# Designing a nanobody against a STAS domain protein

Our target was a STAS domain-containing protein from Betaproteobacteria.

Target sequence: MYARALFDIIHTSGDQVLQLVLPLQGGADELFASRNTLAVVEDHLLTVAHTLAHLPPVVLLRLPQVDWSGWSALHQALRWKTEPRRDVVWYGVCSLLPATLVLLDKLRVAEPEWFEIQY

Starting nanobody, numbered sequentially along the chain: EVQLVESGGGLVQPGGSLTLSCAASGSNISDYVMAWYRQAPGKKRELVAGIDSDGTTAYMDSVKGRFTISRDNAKNSVYLQMNSLRAEDTAVYYCAALRTDVFGLFYWGQGTLVTVSS

A model of the two together, with the target as the first chain:
């Protein structure tokens, strides 16, 4: 269940980001003007980045199409609270996270055994 | 940070054998997960074999029993022994290094072509 628990964390926090950002008609300007919403989005992005880094190596080998350098850059910016970080955070919300979730969903459909590993 | 150079690709007859080599530089590979991927024309890149720092291996189902991944950390190198080759093994083979202690950062070689043909 260890690998499944990590996937569940990624999807739960990832979906929260998408739900918080989807209604923002002003896009990046609206997100970065909303201090409380931004803080919650960044916390969820950090949770996803941290959890991805702890996926078992055999699972990581199945995900070479994920933009791992993008996640590394986002993780560092969020962990160290680097300023400015607006461009990397917005890339995370708009491109990096949605693409990663799609790849995880494709892996689950194609190779469900990775999601059912008992610890 | 790590650079990977593959070699050993070429033309081989069905049923034949070939050894691919991957020489790493810039970093010691002892802490990396090393892997071979392949991409045939018109197909997605797919994992062929992987080997963790502790020697644990993983193989795609169609190559199990025919291919063997190994690492030689003293030579900073990874190998793929390919036996009983089939036409469907024809692809560009890529060496990859994955560092897992910080993030899942993939480093890729340029690829080496393996053609299995009569």
């Amino acid at each position: 269940m260890y690998a499944r628990a990590l996937f569940d964390i990624i999807h739960t926090s990832g979906d929260q980001v998408l739900q918080l950002v989807l209604p923002l008609q002003g896009g990046a300007d609206e997100l970065f003007a909303s201090r409380n919403t931004l803080a919650v989005v960044e916390d969820h992005l950090l949770t996803v980045a941290h959890t991805l880094a702890h996926l078992p190596p055999v699972v990581l080998l199945r995900l070479p199409q994920v933009d791992w350098s993008g996640w590394s850059a986002l993780h560092q910016a969020l962990r160290w609270k680097t300023e400015p970080r607006r461009d990397v955070v917005w890339y995370g919300v708009c491109s990096l996270l949605p693409a990663t979730l799609v790849l995880l969903d494709k892996l689950r459909v194609a190779e469900p055994e990775w999601f059912e590993i008992q610890y | 940070e790590v650079q990977l150079v593959e070699s050993g690709g070429g033309l081989v007859q069905p049923g034949g054998s070939l050894t691919l080599s991957c020489a790493a530089s810039g970093s010691n590979i002892s802490d990396y997960v090393m892997a071979w991927y392949r991409q045939a024309p018109g197909k997605k890149r797919e994992l062929v074999a992987g080997i963790d720092s502790d020697g644990t291996t993983a193989y795609m189902d169609s190559v199990k029993g025919r291919f063997t991944i190994s690492r030689d950390n003293a030579k900073n190198s990874v190998y793929l022994q390919m036996n009983s080759l089939r036409a469907e093994d024809t692809a560009v083979y890529y060496c990859a290094a994955l560092r897992t202690d910080v993030f899942g950062l993939f480093y890729w070689g340029q690829g080496t072509l393996v053609t299995v043909s009569s």

Every structure and every effect on binding here came from computation, and none was measured.

## Round 1: Leu105Tyr

We began in the binder's CDR3 loop with Leu105Tyr. The starting design could not be placed reliably on the target, so the leucine had no known partners. Basically, the mutation pushed predicted binding nowhere. The placement remained uncertain, and we kept the leucine.

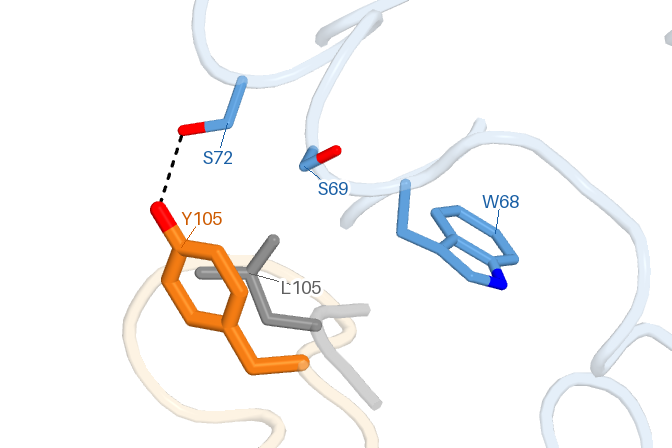
Leu105Tyr, with the old side chain in gray, the new one in orange, and target Trp68, Ser69 and Ser72 in blue. Throughout, dashed lines are the polar contacts of just the one model drawn; a bond that most other predictions lack is treated as absent in the text.

## Round 2: Thr100Leu

Thr100Leu changed another CDR3 residue whose contacts were undefined. Following this mutation, the binder was predicted to bind about as strongly as before. The leucine lay against target Pro57, but that hydrophobic contact was apparently not enough, and threonine stayed.

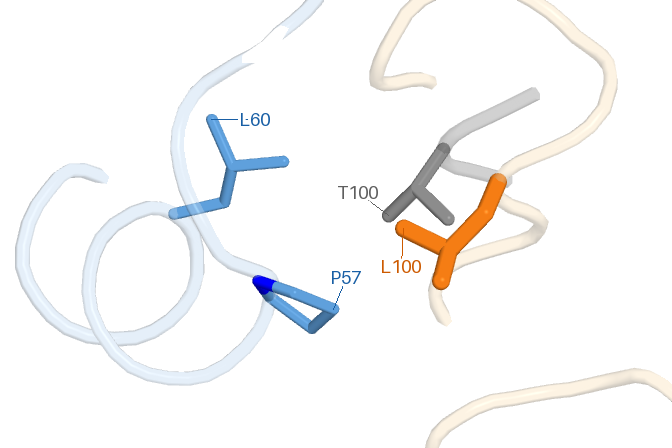
Thr100Leu beside target Pro57 and Leu60.

## Round 3: Ala58Asp

Over in CDR2, Ala58Asp put a negative charge in place of an alanine that likewise had no assignable partners. The computed binding call was a large gain. The aspartate formed a salt bridge with target Arg62, and this pairing of opposite charges probably helped settle the binder into one orientation. We carried Asp58 forward.

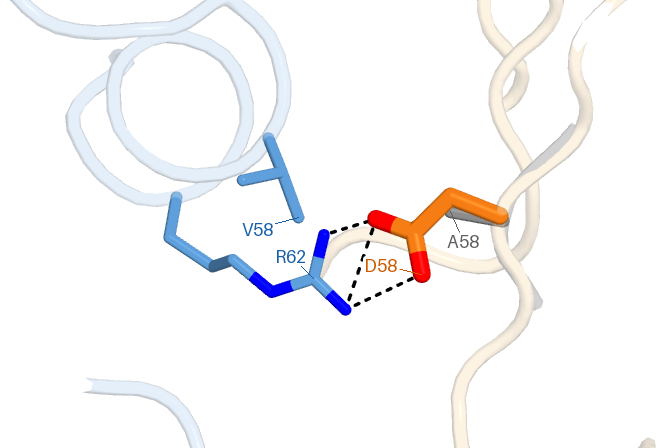
Ala58Asp beside target Val58 and Arg62.

## Round 4: Gly104Pro

Gly104Pro replaced a CDR3 glycine that only grazed target Trp68. This mutation was expected to raise affinity greatly. The proline nestled against target Ala53, Leu60 and Trp68, while binder Phe106 picked up target Leu61. Glycine leaves a backbone flexible and proline restrains it, so the ring may have both filled a hydrophobic hollow and steadied the loop. With Asp58 and Pro104, this became the best design so far.

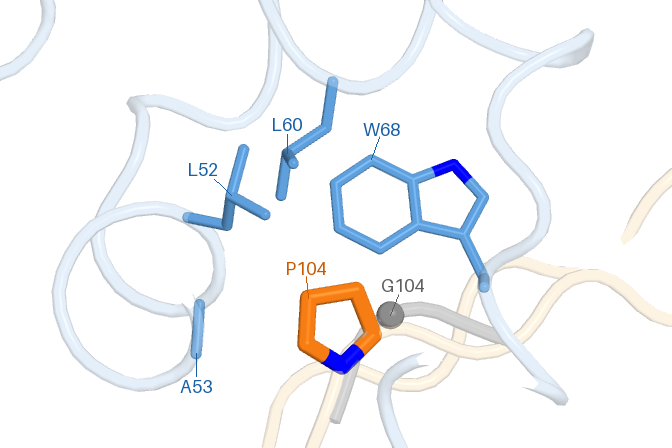
Gly104Pro among target Leu52, Ala53, Leu60 and Trp68.

## Round 5: Phe103Val

One position away, Phe103Val shrank a side chain that spanned target Ala49, Ala53, Trp68, Trp71, Ser72 and His75. Next to the best design so far, the variant was predicted to bind worse. Valine reached only Trp71, Ser72 and His75, and binder Leu98 lost target Leu61. Valine was presumably too short to cover this helical surface, so we kept phenylalanine.

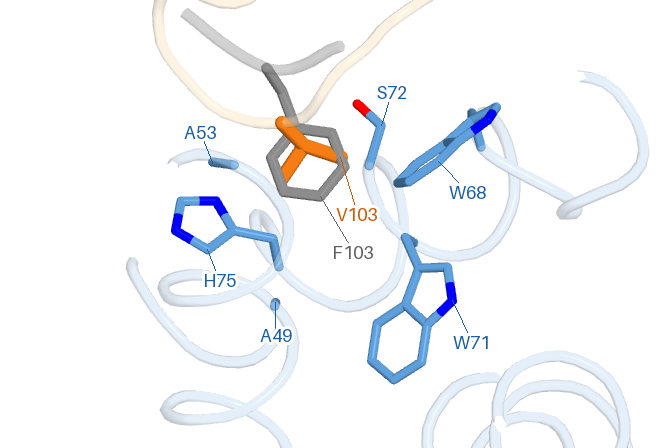
Phe103Val with target Ala49, Ala53, Trp68, Trp71, Ser72 and His75.

## Round 6: Asp58Glu

Asp58Glu lengthened the binder's acidic partner for target Arg62. Basically, modelled binding hardly moved. Glutamate made the same salt bridge, suggesting that charge mattered more than exact reach. Aspartate stayed.

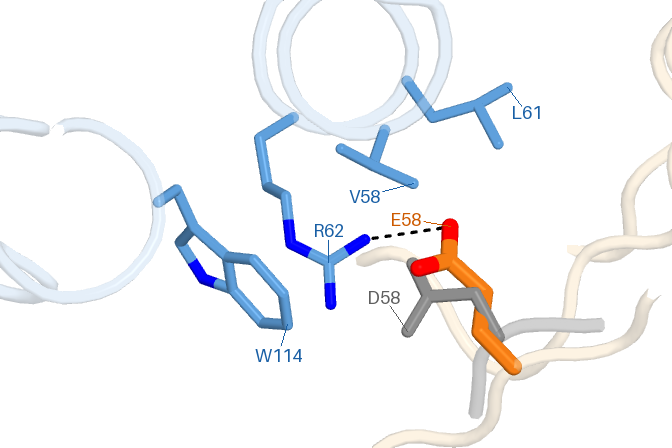
Asp58Glu with target Val58, Leu61, Arg62 and Trp114.

## Round 7: Tyr32Met

In CDR1, Tyr32Met replaced a tyrosine that had no lasting contact with the target. Following the mutation, the binder was expected to hold on about as strongly as before. Methionine found no partner either, which probably explained the indifference, and we kept tyrosine.

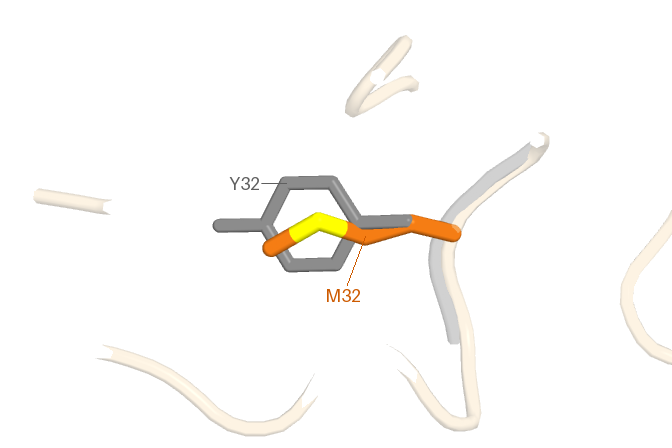
Tyr32Met, with no target residue near enough to draw.

## Round 8: Thr56Ser

Thr56Ser trimmed a methyl group from a CDR2 residue that did not consistently meet the target. The predicted binding call was essentially no change. Serine also stayed out of the interface, so there was probably little to lose. Threonine remained.

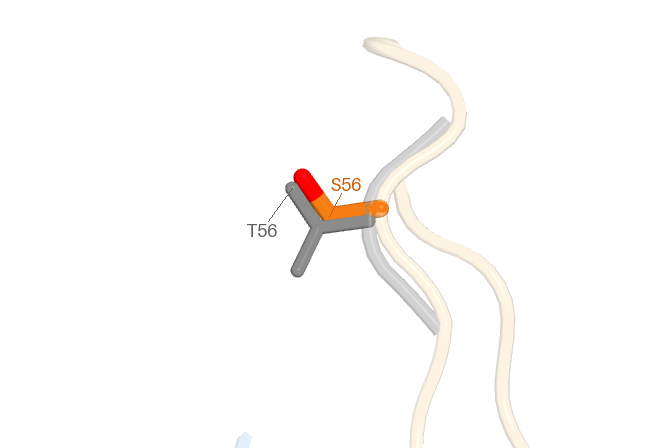
Thr56Ser, with no target residue in drawing range.

## Round 9: Val33Asp

Val33Asp put a charge where a CDR1 valine rested on target Pro57 and Leu61. The mutation was expected to lower affinity. Aspartate merely brushed Pro57 and let go of Leu61. A carboxylate gives up water reluctantly, and these nonpolar partners likely offered nothing in return. We kept valine.

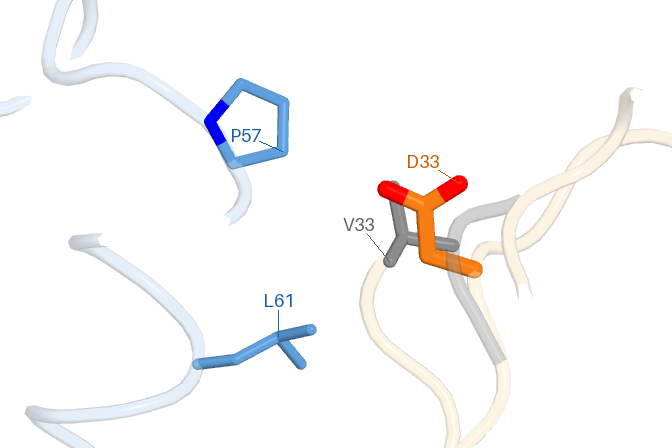
Val33Asp beside target Pro57 and Leu61.

## Round 10: Gly50Leu

Gly50Leu added bulk at a CDR2 glycine lying just within reach of target Leu61. Next to the best design so far, this variant bound worse in the prediction. The leucine did press against Leu61, but binder Val33 lost that same partner, and binder Asp58 lost its salt bridge to target Arg62. The extra bulk seemed to displace more useful contacts, so glycine stayed.

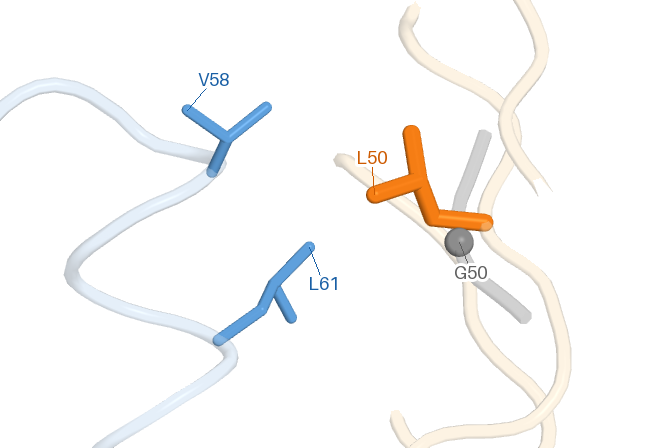
Gly50Leu beside target Val58 and Leu61.

## Round 11: Phe103Thr

Phe103Thr put a small polar residue in place of the CDR3 ring that stretched from target Ala49 across to His75. Basically, it pushed predicted binding downward. Threonine touched target Trp71 and Ser72 and hydrogen-bonded to His75, but missed Ala49, Ala53 and Trp68. The hydrogen bond apparently could not repay the lost packing, and we kept phenylalanine.

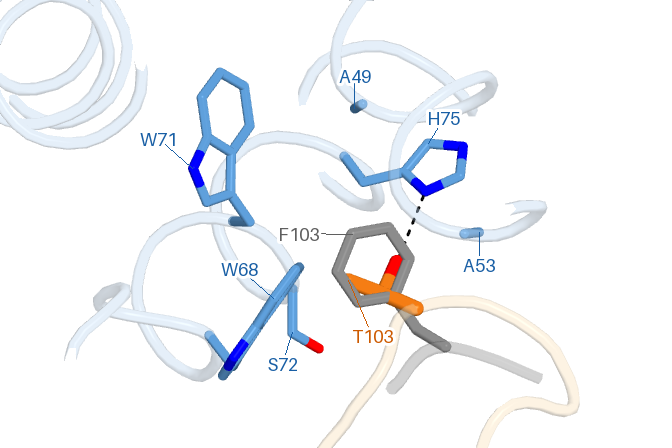
Phe103Thr with target Ala49, Ala53, Trp68, Trp71, Ser72 and His75.

## Round 12: Pro104Phe

Pro104Phe exchanged the proline seated on target Ala53, Leu60 and Trp68 for a large aromatic residue. Following this mutation, the binder was predicted to bind far more weakly. The new ring kept Ala53 and Trp68 but traded Leu60 for Trp71. Binder Phe103 lost both of those tryptophans, and target Leu61 gained binder Tyr37 while losing binder Leu98. The adjacent phenylalanines probably competed for the same surface. Proline stayed.

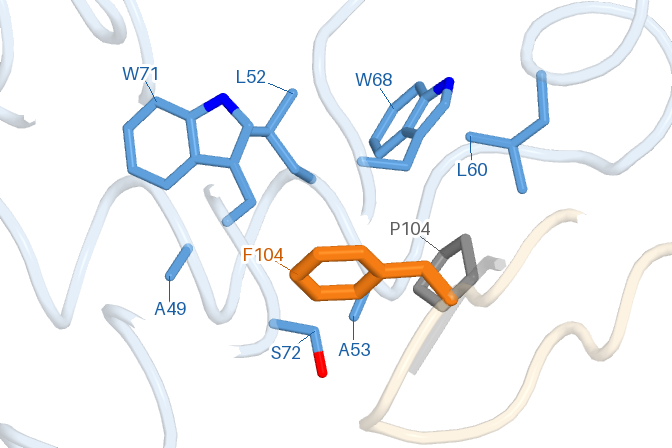
Pro104Phe among target residues including Ala53, Leu60, Trp68 and Trp71.

## Round 13: Pro104Leu

Pro104Leu offered a flexible aliphatic side chain to the proline's partners, target Ala53, Leu60 and Trp68. The computed binding call was a large loss. Leucine kept them all and even added target Leu52, yet binder Phe103 and Leu105 came off target Trp68, and binder Leu98 came off target Leu61. So hydrophobicity alone seemed insufficient, and the loop likely depended on the compact, rigid proline, which we kept.

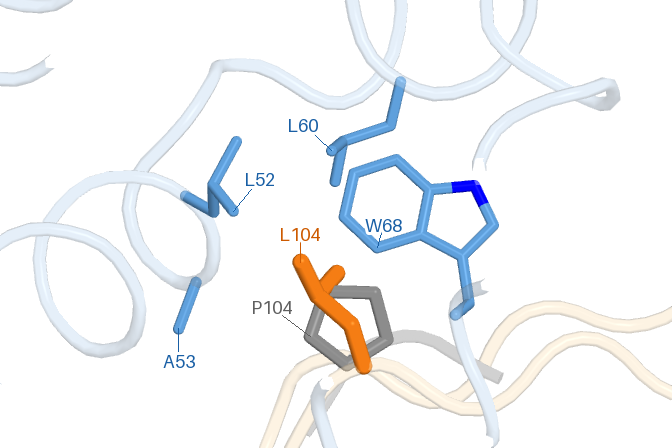
Pro104Leu among target Leu52, Ala53, Leu60 and Trp68.

## Round 14: Phe106Pro

Phe106Pro removed a CDR3 aromatic ring that lay across target Leu61, Pro64 and Trp68. This mutation was expected to lower affinity sharply. Proline retained only Trp68, and although binder Tyr37 gained target Leu61, binder Phe103 lost target Ala49. Here proline probably lacked the necessary reach, and it may also have bent the loop. Phenylalanine stayed.

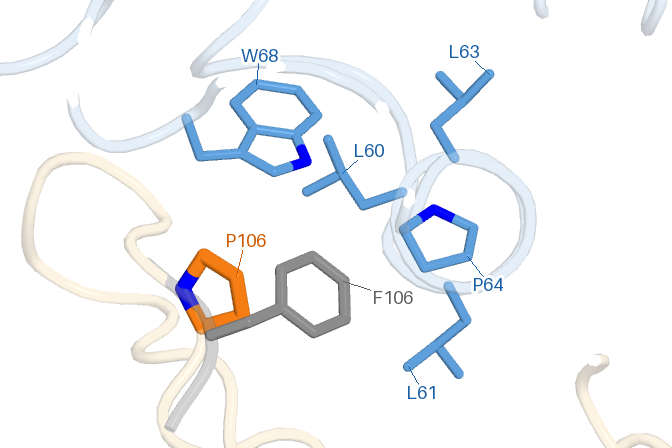
Phe106Pro with target Leu60, Leu61, Leu63, Pro64 and Trp68.

## Round 15: Asp52Thr

Asp52Thr removed a CDR2 charge that just skimmed target Pro57. Next to the best design so far, the variant was modelled to bind about equally well. Threonine made the same glancing contact, suggesting that neither residue contributed much. We kept aspartate.

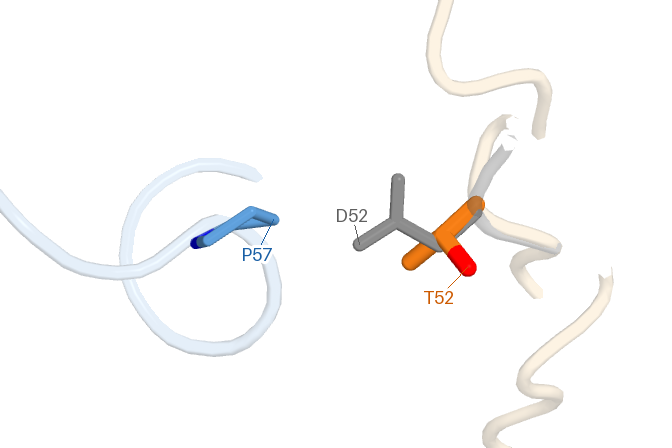
Asp52Thr beside target Pro57.

## Round 16: Tyr59Trp

Tyr59Trp enlarged a CDR2 aromatic residue in marginal contact with target Arg62. Basically, it left predicted binding where it was. Tryptophan engaged the arginine no more closely, so its extra surface likely went unused. Tyrosine remained.

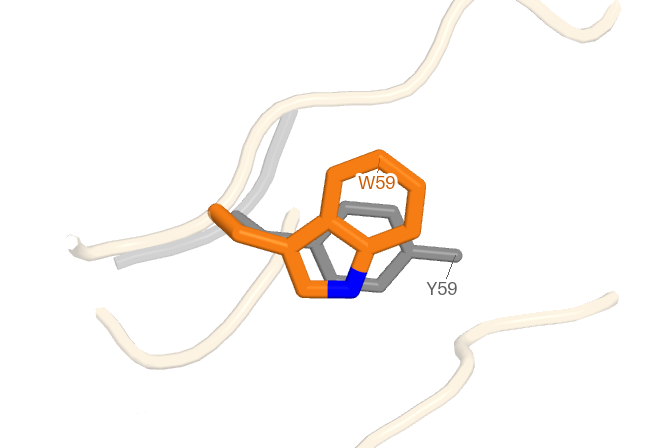
Tyr59Trp, with no target residue close enough to show.

## Round 17: Thr100Phe

Thr100Phe placed a ring where a CDR3 threonine lightly touched target Leu60. Following the mutation, the binder was predicted to bind much more weakly. The ring settled on Leu60, but binder Leu98 lost that residue, binder Pro104 lost target Ala53, and binder Leu105 lost target Trp68. Phenylalanine probably pried its neighbors away. Leucine had been neutral here, though in the starting design, which may have had no settled interface to disturb. Threonine stayed.

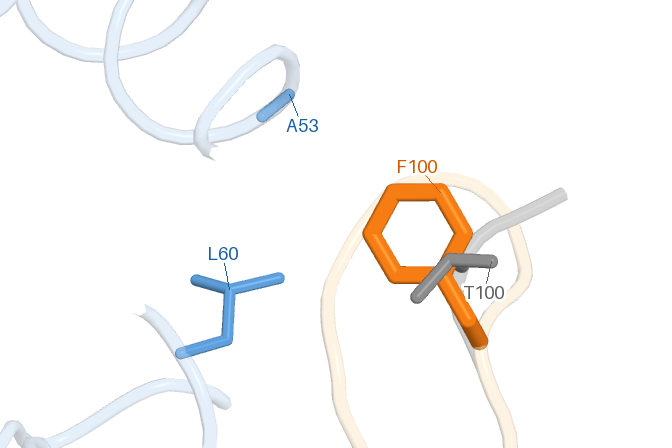
Thr100Phe beside target Ala53 and Leu60.

## Round 18: Phe103Pro

Phe103Pro replaced the aromatic side chain covering target Ala49, Ala53, Trp68, Trp71, Ser72 and His75. The predicted binding call was a loss. Proline held only Trp71, Ser72 and His75. Binder Val102 gained target His50 and Ala53, and binder Tyr37 gained target Leu61, while binder Leu98 and Leu105 lost target Leu61 and Trp68, respectively. That reshuffling apparently could not replace the broad ring, so we kept phenylalanine.

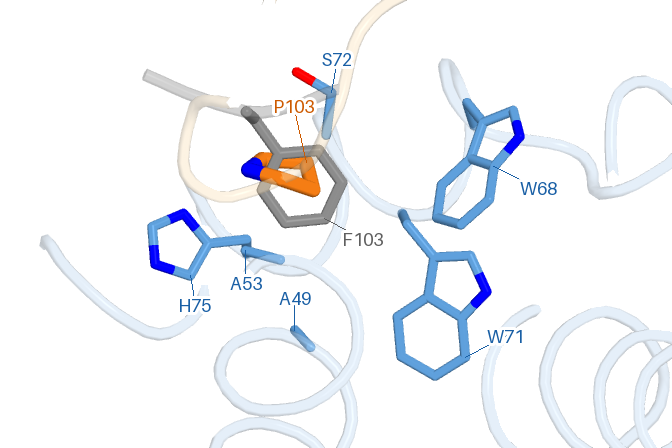
Phe103Pro with target Ala49, Ala53, Trp68, Trp71, Ser72 and His75.

## Round 19: Asp31Asn

Asp31Asn neutralized a CDR1 residue with no regular partner on the target. The mutation was expected to leave affinity roughly intact. Asparagine made no stable contact either, so this charge probably mattered little to binding. Aspartate remained.

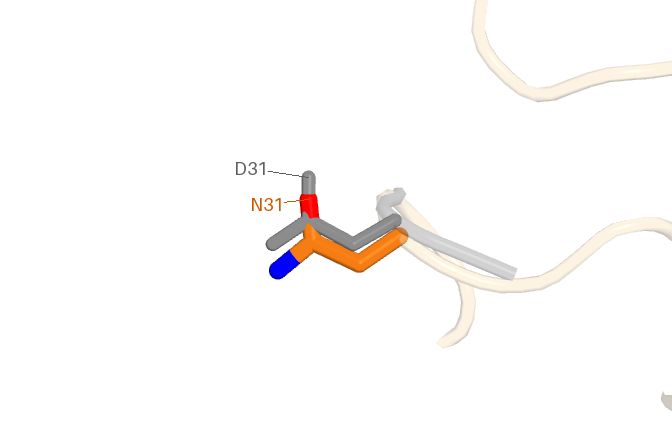
Asp31Asn, with no target residue near enough to appear.

## What this target wants from a binder

The best design overall was Ala58Asp/Gly104Pro, which had a confidently modelled interface and was predicted to bind far better than the start.

Final sequence: EVQLVESGGGLVQPGGSLTLSCAASGSNISDYVMAWYRQAPGKKRELVAGIDSDGTTDYMDSVKGRFTISRDNAKNSVYLQMNSLRAEDTAVYYCAALRTDVFPLFYWGQGTLVTVSS

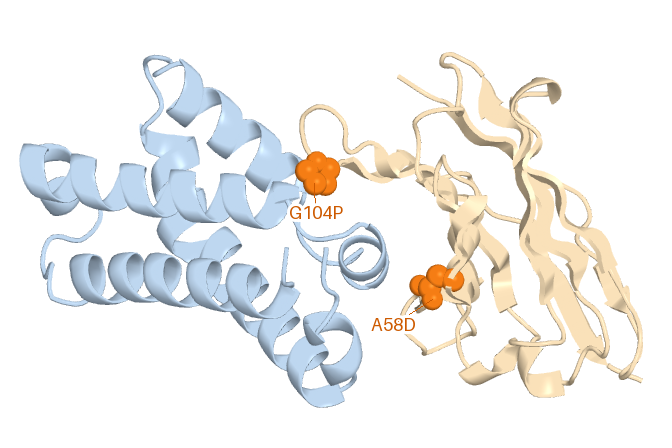
The whole final complex, with the target in pale blue, the binder in pale orange, and the Ala58Asp/Gly104Pro side chains as orange spheres.

So what should we take home? The predictions favored a largely hydrophobic interface with an acid at binder position 58, where either aspartate or glutamate paired with target Arg62. In CDR3, they favored broad aromatic rings at 103 and 106 and a compact proline at 104, all gathered with Leu105 around target Trp68.

They also favored nonpolar valine at binder position 33, against target Pro57 and Leu61. Binder Leu98 covered target Leu60 and Leu61. From the binder's framework, Leu47 met target Leu61 and Arg62, Tyr37 hydrogen-bonded to the backbone of Leu61, and both Tyr37 and Trp108 leaned on target Pro64. Leu98 and these framework residues were never varied, so their preferences remained untested.

The predictions argued against shrinking binder Phe103, putting proline at 106, placing an acid at 33, or adding bulk such as leucine at 50, phenylalanine at 100, or either at 104. Those bulky residues made contacts of their own while their neighbors lost theirs. Mutations at the binder's peripheral positions 31, 32, 52, 56 and 59 made little predicted difference.